Minibinder design against a RodZ-like C-terminal domain

The starting design is a helical minibinder of 66 residues that rests its first two helices against strands and loops of the target, a cytoskeleton protein RodZ-like C-terminal domain-containing protein from Pseudoroseomonas. All structures here are computer models, and the binding outcomes are predicted from them rather than measured.

Target sequence: MAPGTITPAPAAPAPPPLAPSGAAESPAGNGQAIVLRASQDSWVQVRDSRSGRVVFSRVLRPGETYDVPQAPNLVLTTGKAEALAIEVGGVPSPAMAEQVGVRRDIPLDAARLRDAQPGQLPTR

Starting binder sequence: SNLNLSAEDREFYKEIARSYKAIVEQENPGISRRDLYLKLVRFLVKNFDLSEDAARSVARDVMAED

Here is the predicted structure of the unmutated complex.
Amino acid sequence: MAPGTITPAPAAPAPPPLAPSGAAESPAGNGQAIVLRASQDSWVQVRDSRSGRVVFSRVLRPGETYDVPQAPNLVLTTGKAEALAIEVGGVPSPAMAEQVGVRRDIPLDAARLRDAQPGQLPTR
Amino acid sequence: SNLNLSAEDREFYKEIARSYKAIVEQENPGISRRDLYLKLVRFLVKNFDLSEDAARSVARDVMAED
């Protein structure tokens, strides 16, 4: 699955079983891979903070994911933070704990998200 | 000016509403202007907790850009 791609619900084969797919070949491609996962409808925008260019903008539905491109200076804005998890290397970032409502311009920096204290969103 | 929104916030929500409008139009070819407007209002209230009056104001501005 390429970075920047929305993972639609595939009509095709049942998803691979829990174990062999993601764990064996390359956990999340690397420990720096960021994936947005929605548990409820949540509007999501990813933007390059230097240029202002919007890389991705849509409402993610429950169970949908978005693979964040591995690029510098990306920021996330969401309308419903409690409906969204930010996973780094397959592990939900503690920064999103207890966040609710609109959150703007969250830096999508893998190290800061991984190392964040619970409920402390990184800032630029 | 809108009591619920600063000018900066208003521009923020207009940008978001424009992006959502494009998605709705793509997913619903032939949608009426009224139904599109109503979807924008509902979207802003539901996803950003805007007051109904603020959402209507933003949506109206975005629709008028056509």

From helix 1 of the binder, Phe12 lies against target Thr77 and Arg104, Ile16 against target Trp43, and Ile23 against target Arg58. From helix 2, Phe43 and Phe48 both meet target Trp43, with Phe48 also reaching target Gly79 and Val102, while Lys46 forms a salt bridge with target Asp41. Edited residues always belong to the binder. Each step is compared with the reference, meaning the best design so far, which at first is the starting design.

Step 1. Leucine in place of Ser19 gives a predicted loss. The helix 1 serine only grazes target Ser57, and with leucine the binder can no longer be placed reliably on the target. A larger, nonpolar side chain may be awkward to fit in this design, but so faint an original contact does little to explain the result.

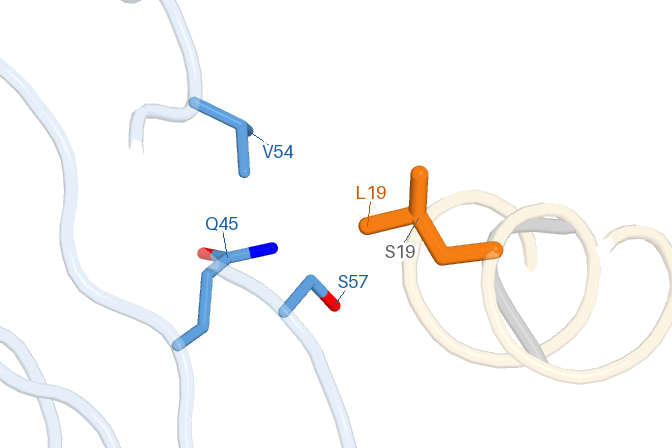
Leucine in place of Ser19, overlaid on the earlier design's pose near target Gln45, Val54 and Ser57, with the old side chain gray, the new one orange and target residues blue. Each close-up shows one of several predicted models, with close polar atoms joined by dashes; the discussion ignores those that don't recur across predictions.

Step 2. With methionine in place of Phe12 and valine in place of Lys46, computed binding goes down. In the reference, the Phe12 ring covers target Thr77 and Arg104, and Lys46 pairs with target Asp41. Methionine lacks the flat aromatic face, and valine cannot make a salt bridge. The variant's position on the target is uncertain, and either edit could be responsible.

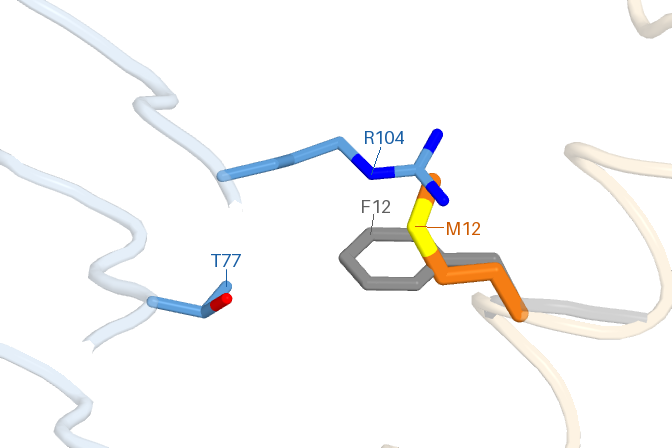
Methionine in place of Phe12, overlaid on the earlier design's pose beside target Thr77 and Arg104.

Step 3. A variant with leucine in place of both Phe12 and Phe43 scores below the reference. The two rings had met target Thr77 and Arg104 from helix 1 and target Trp43 from helix 2, and the variant yields no dependable complex. Leucine keeps both sites hydrophobic, which suggests that ring shape or size matters at one of them at least.

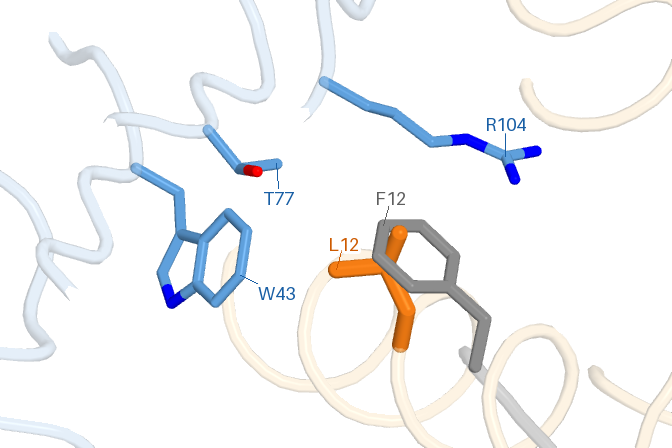
Leucine in place of Phe12, with target Trp43, Thr77 and Arg104.

Step 4. Arginine goes in place of Tyr13 and aspartate in place of Asn47, and predicted affinity falls. Both original residues make only glancing contact, Tyr13 with target Val102 and Asn47 with target Asp41, Trp43, Gly79 and Lys80. No clear binding mode emerges for the variant. The aspartate could be repelled by target Asp41, and the arginine may be a poor neighbor for a nonpolar valine, but the effects cannot be separated.

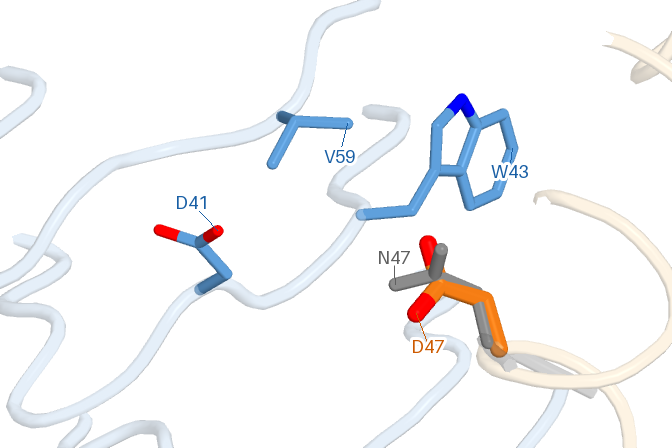
Aspartate in place of Asn47, overlaid on the earlier design's pose near target Asp41, Trp43 and Val59.

Step 5. The design with lysine in place of Glu27 and threonine in place of Phe48 is inferior by the score. Glu27, in helix 1, just brushes target Arg58, so the lysine brings a like charge toward that arginine. Threonine is probably too small to span target Trp43, Gly79 and Val102 as Phe48 does. Both are plausible reasons why the modeled complex becomes unreliable.

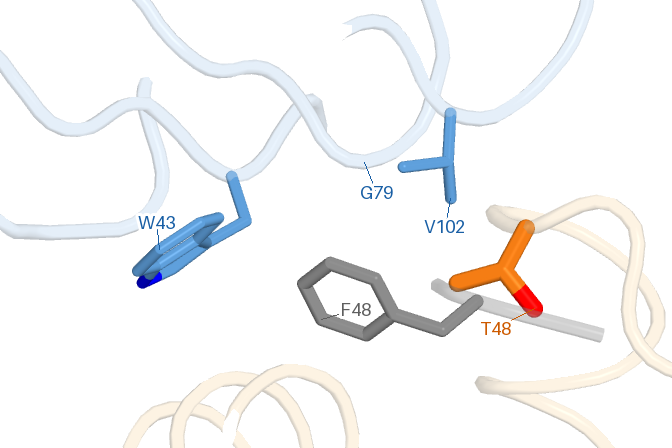
Threonine in place of Phe48, with target Trp43, Gly79 and Val102.

Step 6. Methionine in place of Phe43, together with proline in place of Lys46, brings a predicted loss. These helix 2 edits remove a ring that meets target Trp43 and the charge that pairs with target Asp41. Proline also lacks the backbone NH that a helix uses for hydrogen bonding, so it may distort this stretch. The variant has no trustworthy placement, and the reference is still the starting design.

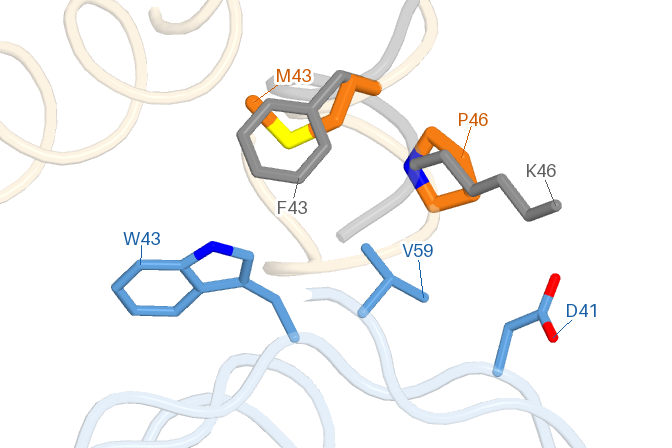
Methionine in place of Phe43 and proline in place of Lys46, with target Asp41, Trp43 and Val59.

Step 7. With glycine in place of Asn4 and glutamine in place of Ile16, predicted affinity rises sharply. Position 4 is in a loop and makes no lasting contact with the target before or after. Where Ile16 simply lay against target Trp43, Gln16 forms hydrogen bonds to target Trp43 and Gln45, and binder Asn47 now settles against the tryptophan as well. Glutamine's amide can both donate and accept hydrogen bonds, which may fix helix 1 in position better than a purely nonpolar contact. That makes Gln16 the likelier cause, although neither edit is tested alone. Both are carried forward in the new reference.

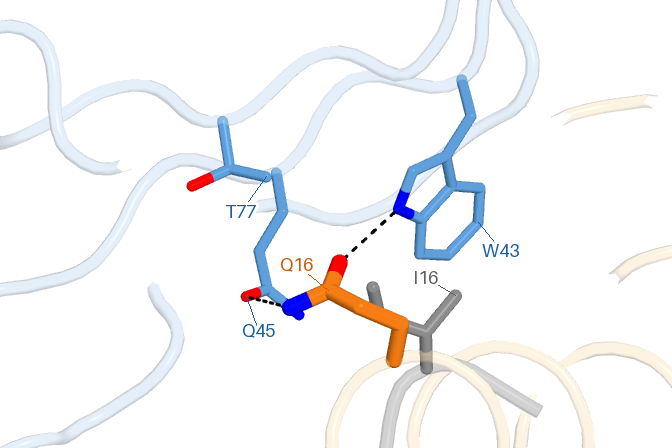
Glutamine in place of Ile16, with target Trp43, Gln45 and Thr77.

Step 8. Alanine in place of Val41 leaves computed binding essentially unchanged. Neither side chain at this helix 2 position has a persistent contact with the target. Trimming it therefore appears to take nothing from the interface, and alanine is well suited to a helix. The reference keeps its valine.

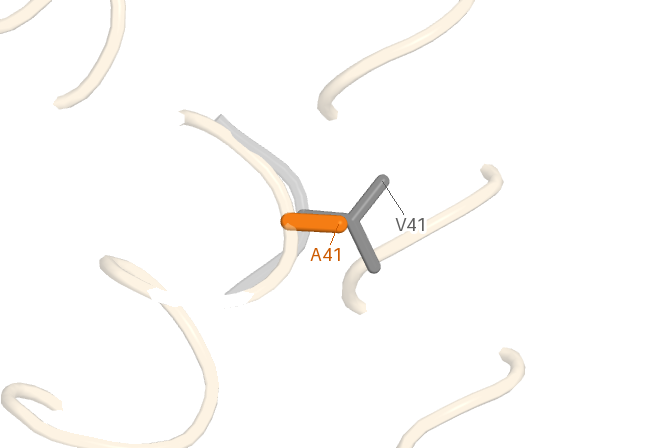
Alanine in place of Val41, with no target residue near enough to be drawn.

Step 9. Histidine in place of Tyr20 produces a large predicted loss. In the current reference, this helix 1 tyrosine leans on target Trp43, whereas the histidine variant cannot be positioned with any certainty. Histidine is also aromatic, but it is smaller and has a more polar ring, so it probably covers the tryptophan less well. As the only edit, it shows that the prediction is sensitive to position 20 itself.

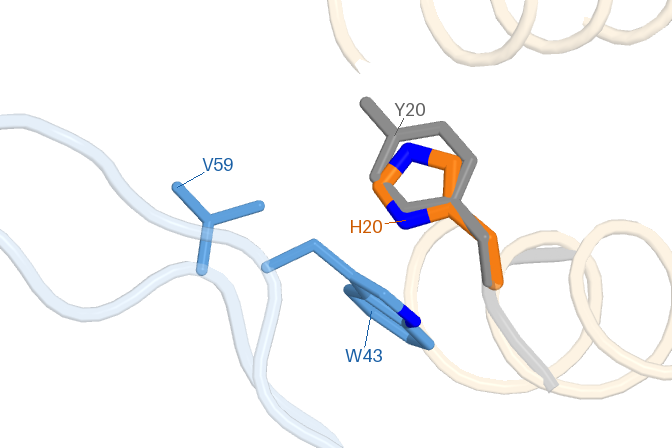
Histidine in place of Tyr20, overlaid on the earlier design's pose beside target Trp43 and Val59.

Step 10. Threonine in place of Phe48, this time alone, scores far below the reference. The phenylalanine bridges target Trp43 and the loop residues Gly79 and Val102, and without it the complex is poorly defined. A short, partly polar side chain presumably leaves this nonpolar patch uncovered. The same edit could account for the predicted loss in step 5, though that step used a different reference.

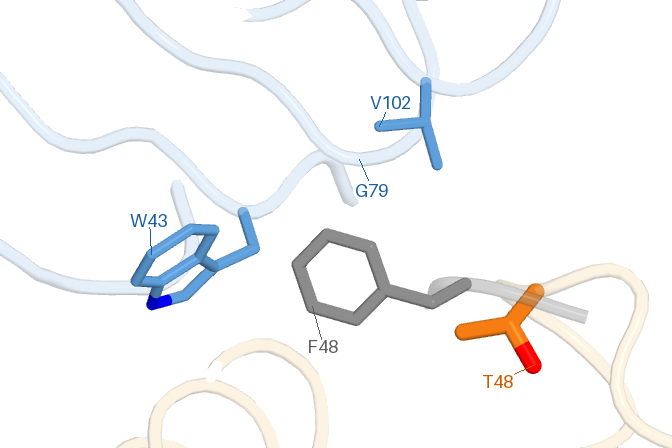
Threonine in place of Phe48, next to target Trp43, Gly79 and Val102.

Step 11. Leucine in place of Phe12 and valine in place of Ile23 send computed binding steeply down. In the reference, Phe12 touches target Thr77, Val102 and Arg104, and Ile23 touches target Trp43 and Ser57. Both edits keep the hydrophobic character but shrink the side chain, and the variant has no reliable fit. Helix 1 seems to need the bulk at one or both sites.

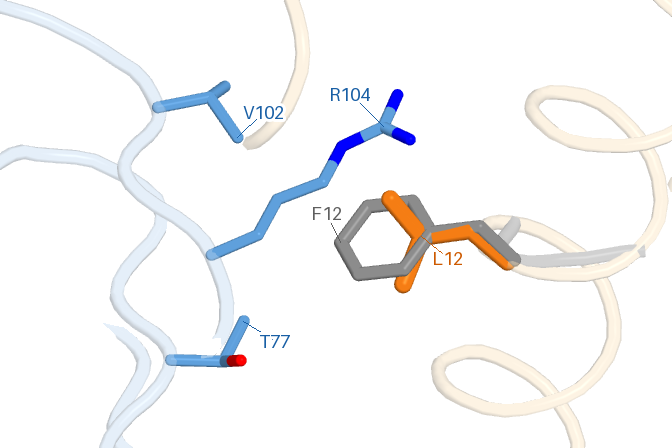
Leucine in place of Phe12, overlaid on the earlier design's pose near target Thr77, Val102 and Arg104.

Step 12. Methionine in place of Asn47 gives a predicted gain. The asparagine rests against target Trp43 alone, while the methionine extends from helix 2 across target Asp41, Ser42, Trp43 and Val59. A long, flexible, nonpolar side chain can mold itself to such a surface, which probably explains the result. The salt bridge from binder Lys46 to target Asp41 disappears, so that pairing seems dispensable here. Met47 joins Gly4 and Gln16 in the reference.

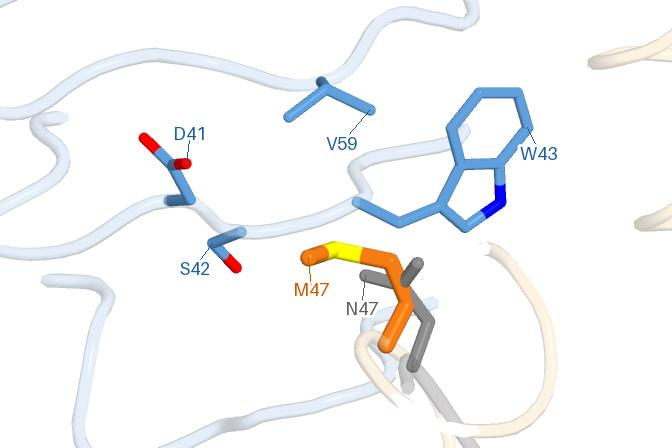
Methionine in place of Asn47, with target Asp41, Ser42, Trp43 and Val59.

Step 13. With arginine in place of Met47, the design is far inferior by the score. Methionine's contacts with target Asp41, Ser42, Trp43 and Val59 give way to an uncertain binding mode. Arginine is also long and could in principle pair with the aspartate, but its bulky, charged tip is probably costly to bury beside the tryptophan and valine. Length alone does not appear to satisfy this site.

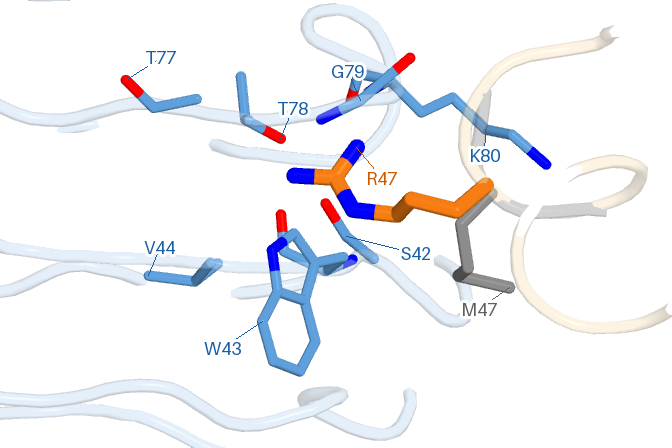
Arginine in place of Met47, overlaid on the earlier design's pose among target residues including Trp43, Thr77, Gly79 and Lys80.

Step 14. Asparagine returns in place of Met47, aspartate goes in place of Ser57, and predicted affinity falls a long way. Position 47 again reaches only target Trp43. Binder Tyr20 loses its contact with target Val59, while binder Ile23 picks up one with target Ser57. The binder's own position 57, in helix 3, stays clear of the interface with either residue. Undoing step 12 probably explains part of the drop, but this predicted loss is more pronounced than that gain, so the aspartate may contribute in a way the contacts do not show.

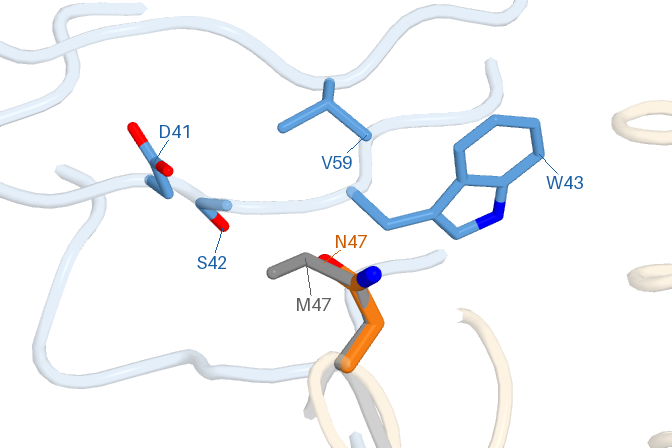
Asparagine in place of Met47, with target Asp41, Ser42, Trp43 and Val59.

Step 15. Glutamate in place of Phe12, combined with proline in place of Phe43, results in a large predicted loss. Glutamate might pair with target Arg104, but it cannot supply the ring that also covers target Thr77 and Val102. Proline removes the aromatic contact with target Trp43 and may kink helix 2. The variant finds no well-defined position, and either edit could be enough to cause that.

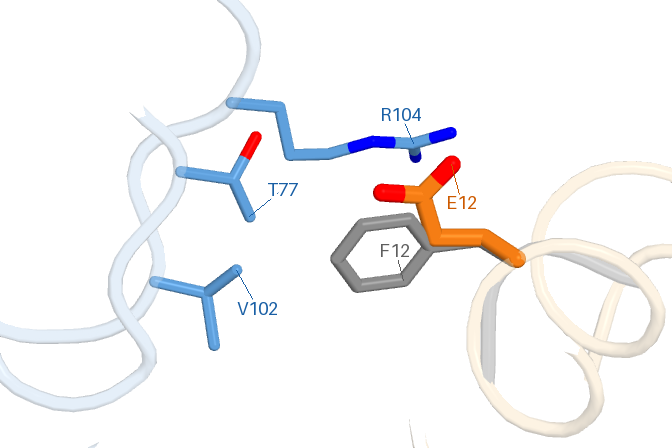
Glutamate in place of Phe12, overlaid on the earlier design's pose near target Thr77, Val102 and Arg104.

Step 16. The variant with leucine in place of Ser19 and aspartate in place of Asn28 scores about level with the reference. Ser19 by now touches target Trp43 and forms a hydrogen bond to target Gln45. Leucine trades that bond for nonpolar contact across target Trp43, Gln45 and Val54. Binder Gln16 also loses its hydrogen bond to target Gln45, and binder Tyr20 its contact with target Val59. Position 28, in a loop, has no stable contact either way. The new packing may roughly offset what is lost. Leucine gave a predicted loss in step 1, so its effect seems to depend on the rest of the design. Neither edit is kept.

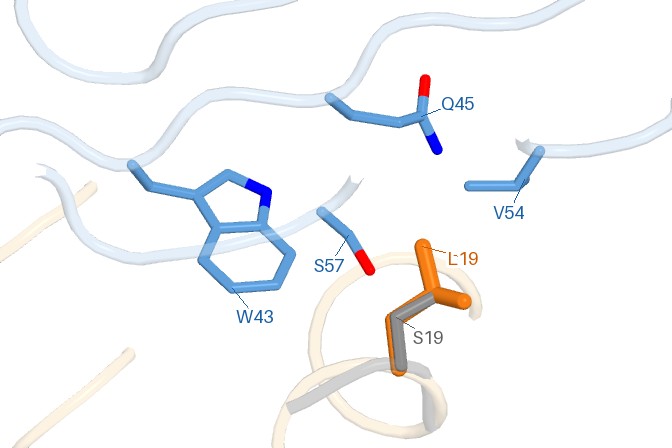
Leucine in place of Ser19, with target Trp43, Gln45, Val54 and Ser57.

Step 17. When serine goes in place of Phe12 and phenylalanine in place of Tyr20, computed binding goes down markedly. Serine is far too small to cover target Thr77, Val102 and Arg104 as the ring does. Phenylalanine keeps a ring for target Trp43 and Val59 and lacks only the tyrosine hydroxyl. The more drastic edit at position 12 is the likelier reason that no dependable complex forms, but a role for the hydroxyl cannot be excluded.

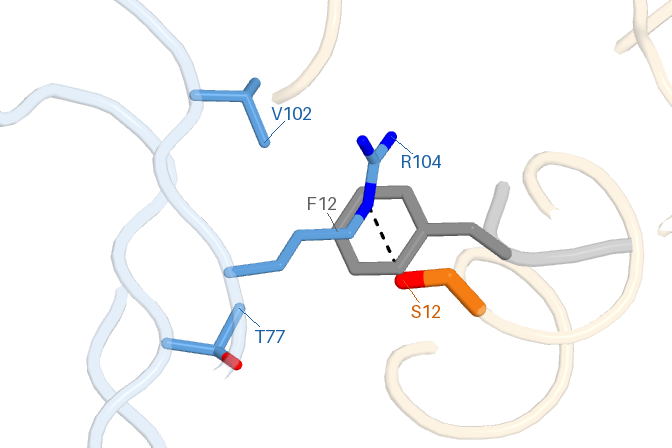
Serine in place of Phe12, with target Thr77, Val102 and Arg104.

Step 18. Glutamine in place of Phe43 and tyrosine in place of Phe48 put the score far below that of the reference. Both original rings lie against target Trp43, and the variant's placement is unreliable. Glutamine exchanges a ring for a polar amide, while tyrosine adds a hydroxyl that may have neither room nor a partner near target Gly79 and Val102. The step does not tell these explanations apart.

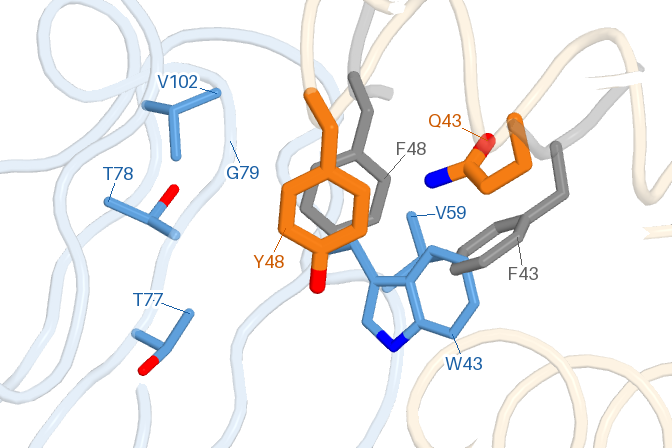
Tyrosine in place of Phe48 and glutamine in place of Phe43, with target residues including Trp43, Val59, Gly79 and Val102.

The best design overall is the reference from step 12, with glycine in place of Asn4, glutamine in place of Ile16 and methionine in place of Asn47. It is far superior to the starting design by the score, and its interface is predicted with confidence.

Final binder sequence: SNLGLSAEDREFYKEQARSYKAIVEQENPGISRRDLYLKLVRFLVKMFDLSEDAARSVARDVMAED

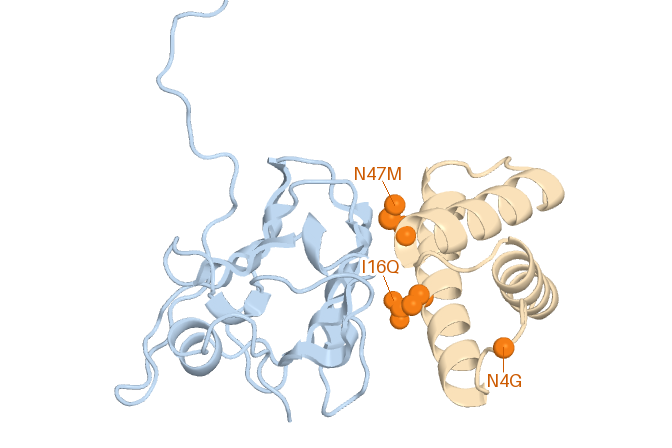
The whole final complex, with the target pale blue, the binder pale orange and the side chains that differ from the start as orange spheres.

The predictions favor a binder that surrounds target Trp43, using Gln16, Ser19, Tyr20 and Ile23 from helix 1 and Phe43, Met47 and Phe48 from helix 2. Single edits give the firmest guidance: a large aromatic side chain at position 20, a flexible nonpolar one at 47, and a phenylalanine ring at 48 to reach target Gly79 and Val102. Paired edits support keeping phenylalanine at 12, over target Thr77, Val102 and Arg104, and at 43. At the polar edge of the site, the favored design has Gln16 and Ser19 hydrogen bonding to target Gln45, and binder Asp9 in a salt bridge with target Arg104, although position 9 is never varied. The predictions argue against shrinking the interface rings or making them more polar, against charge at position 47 and, less directly, against proline in helix 2.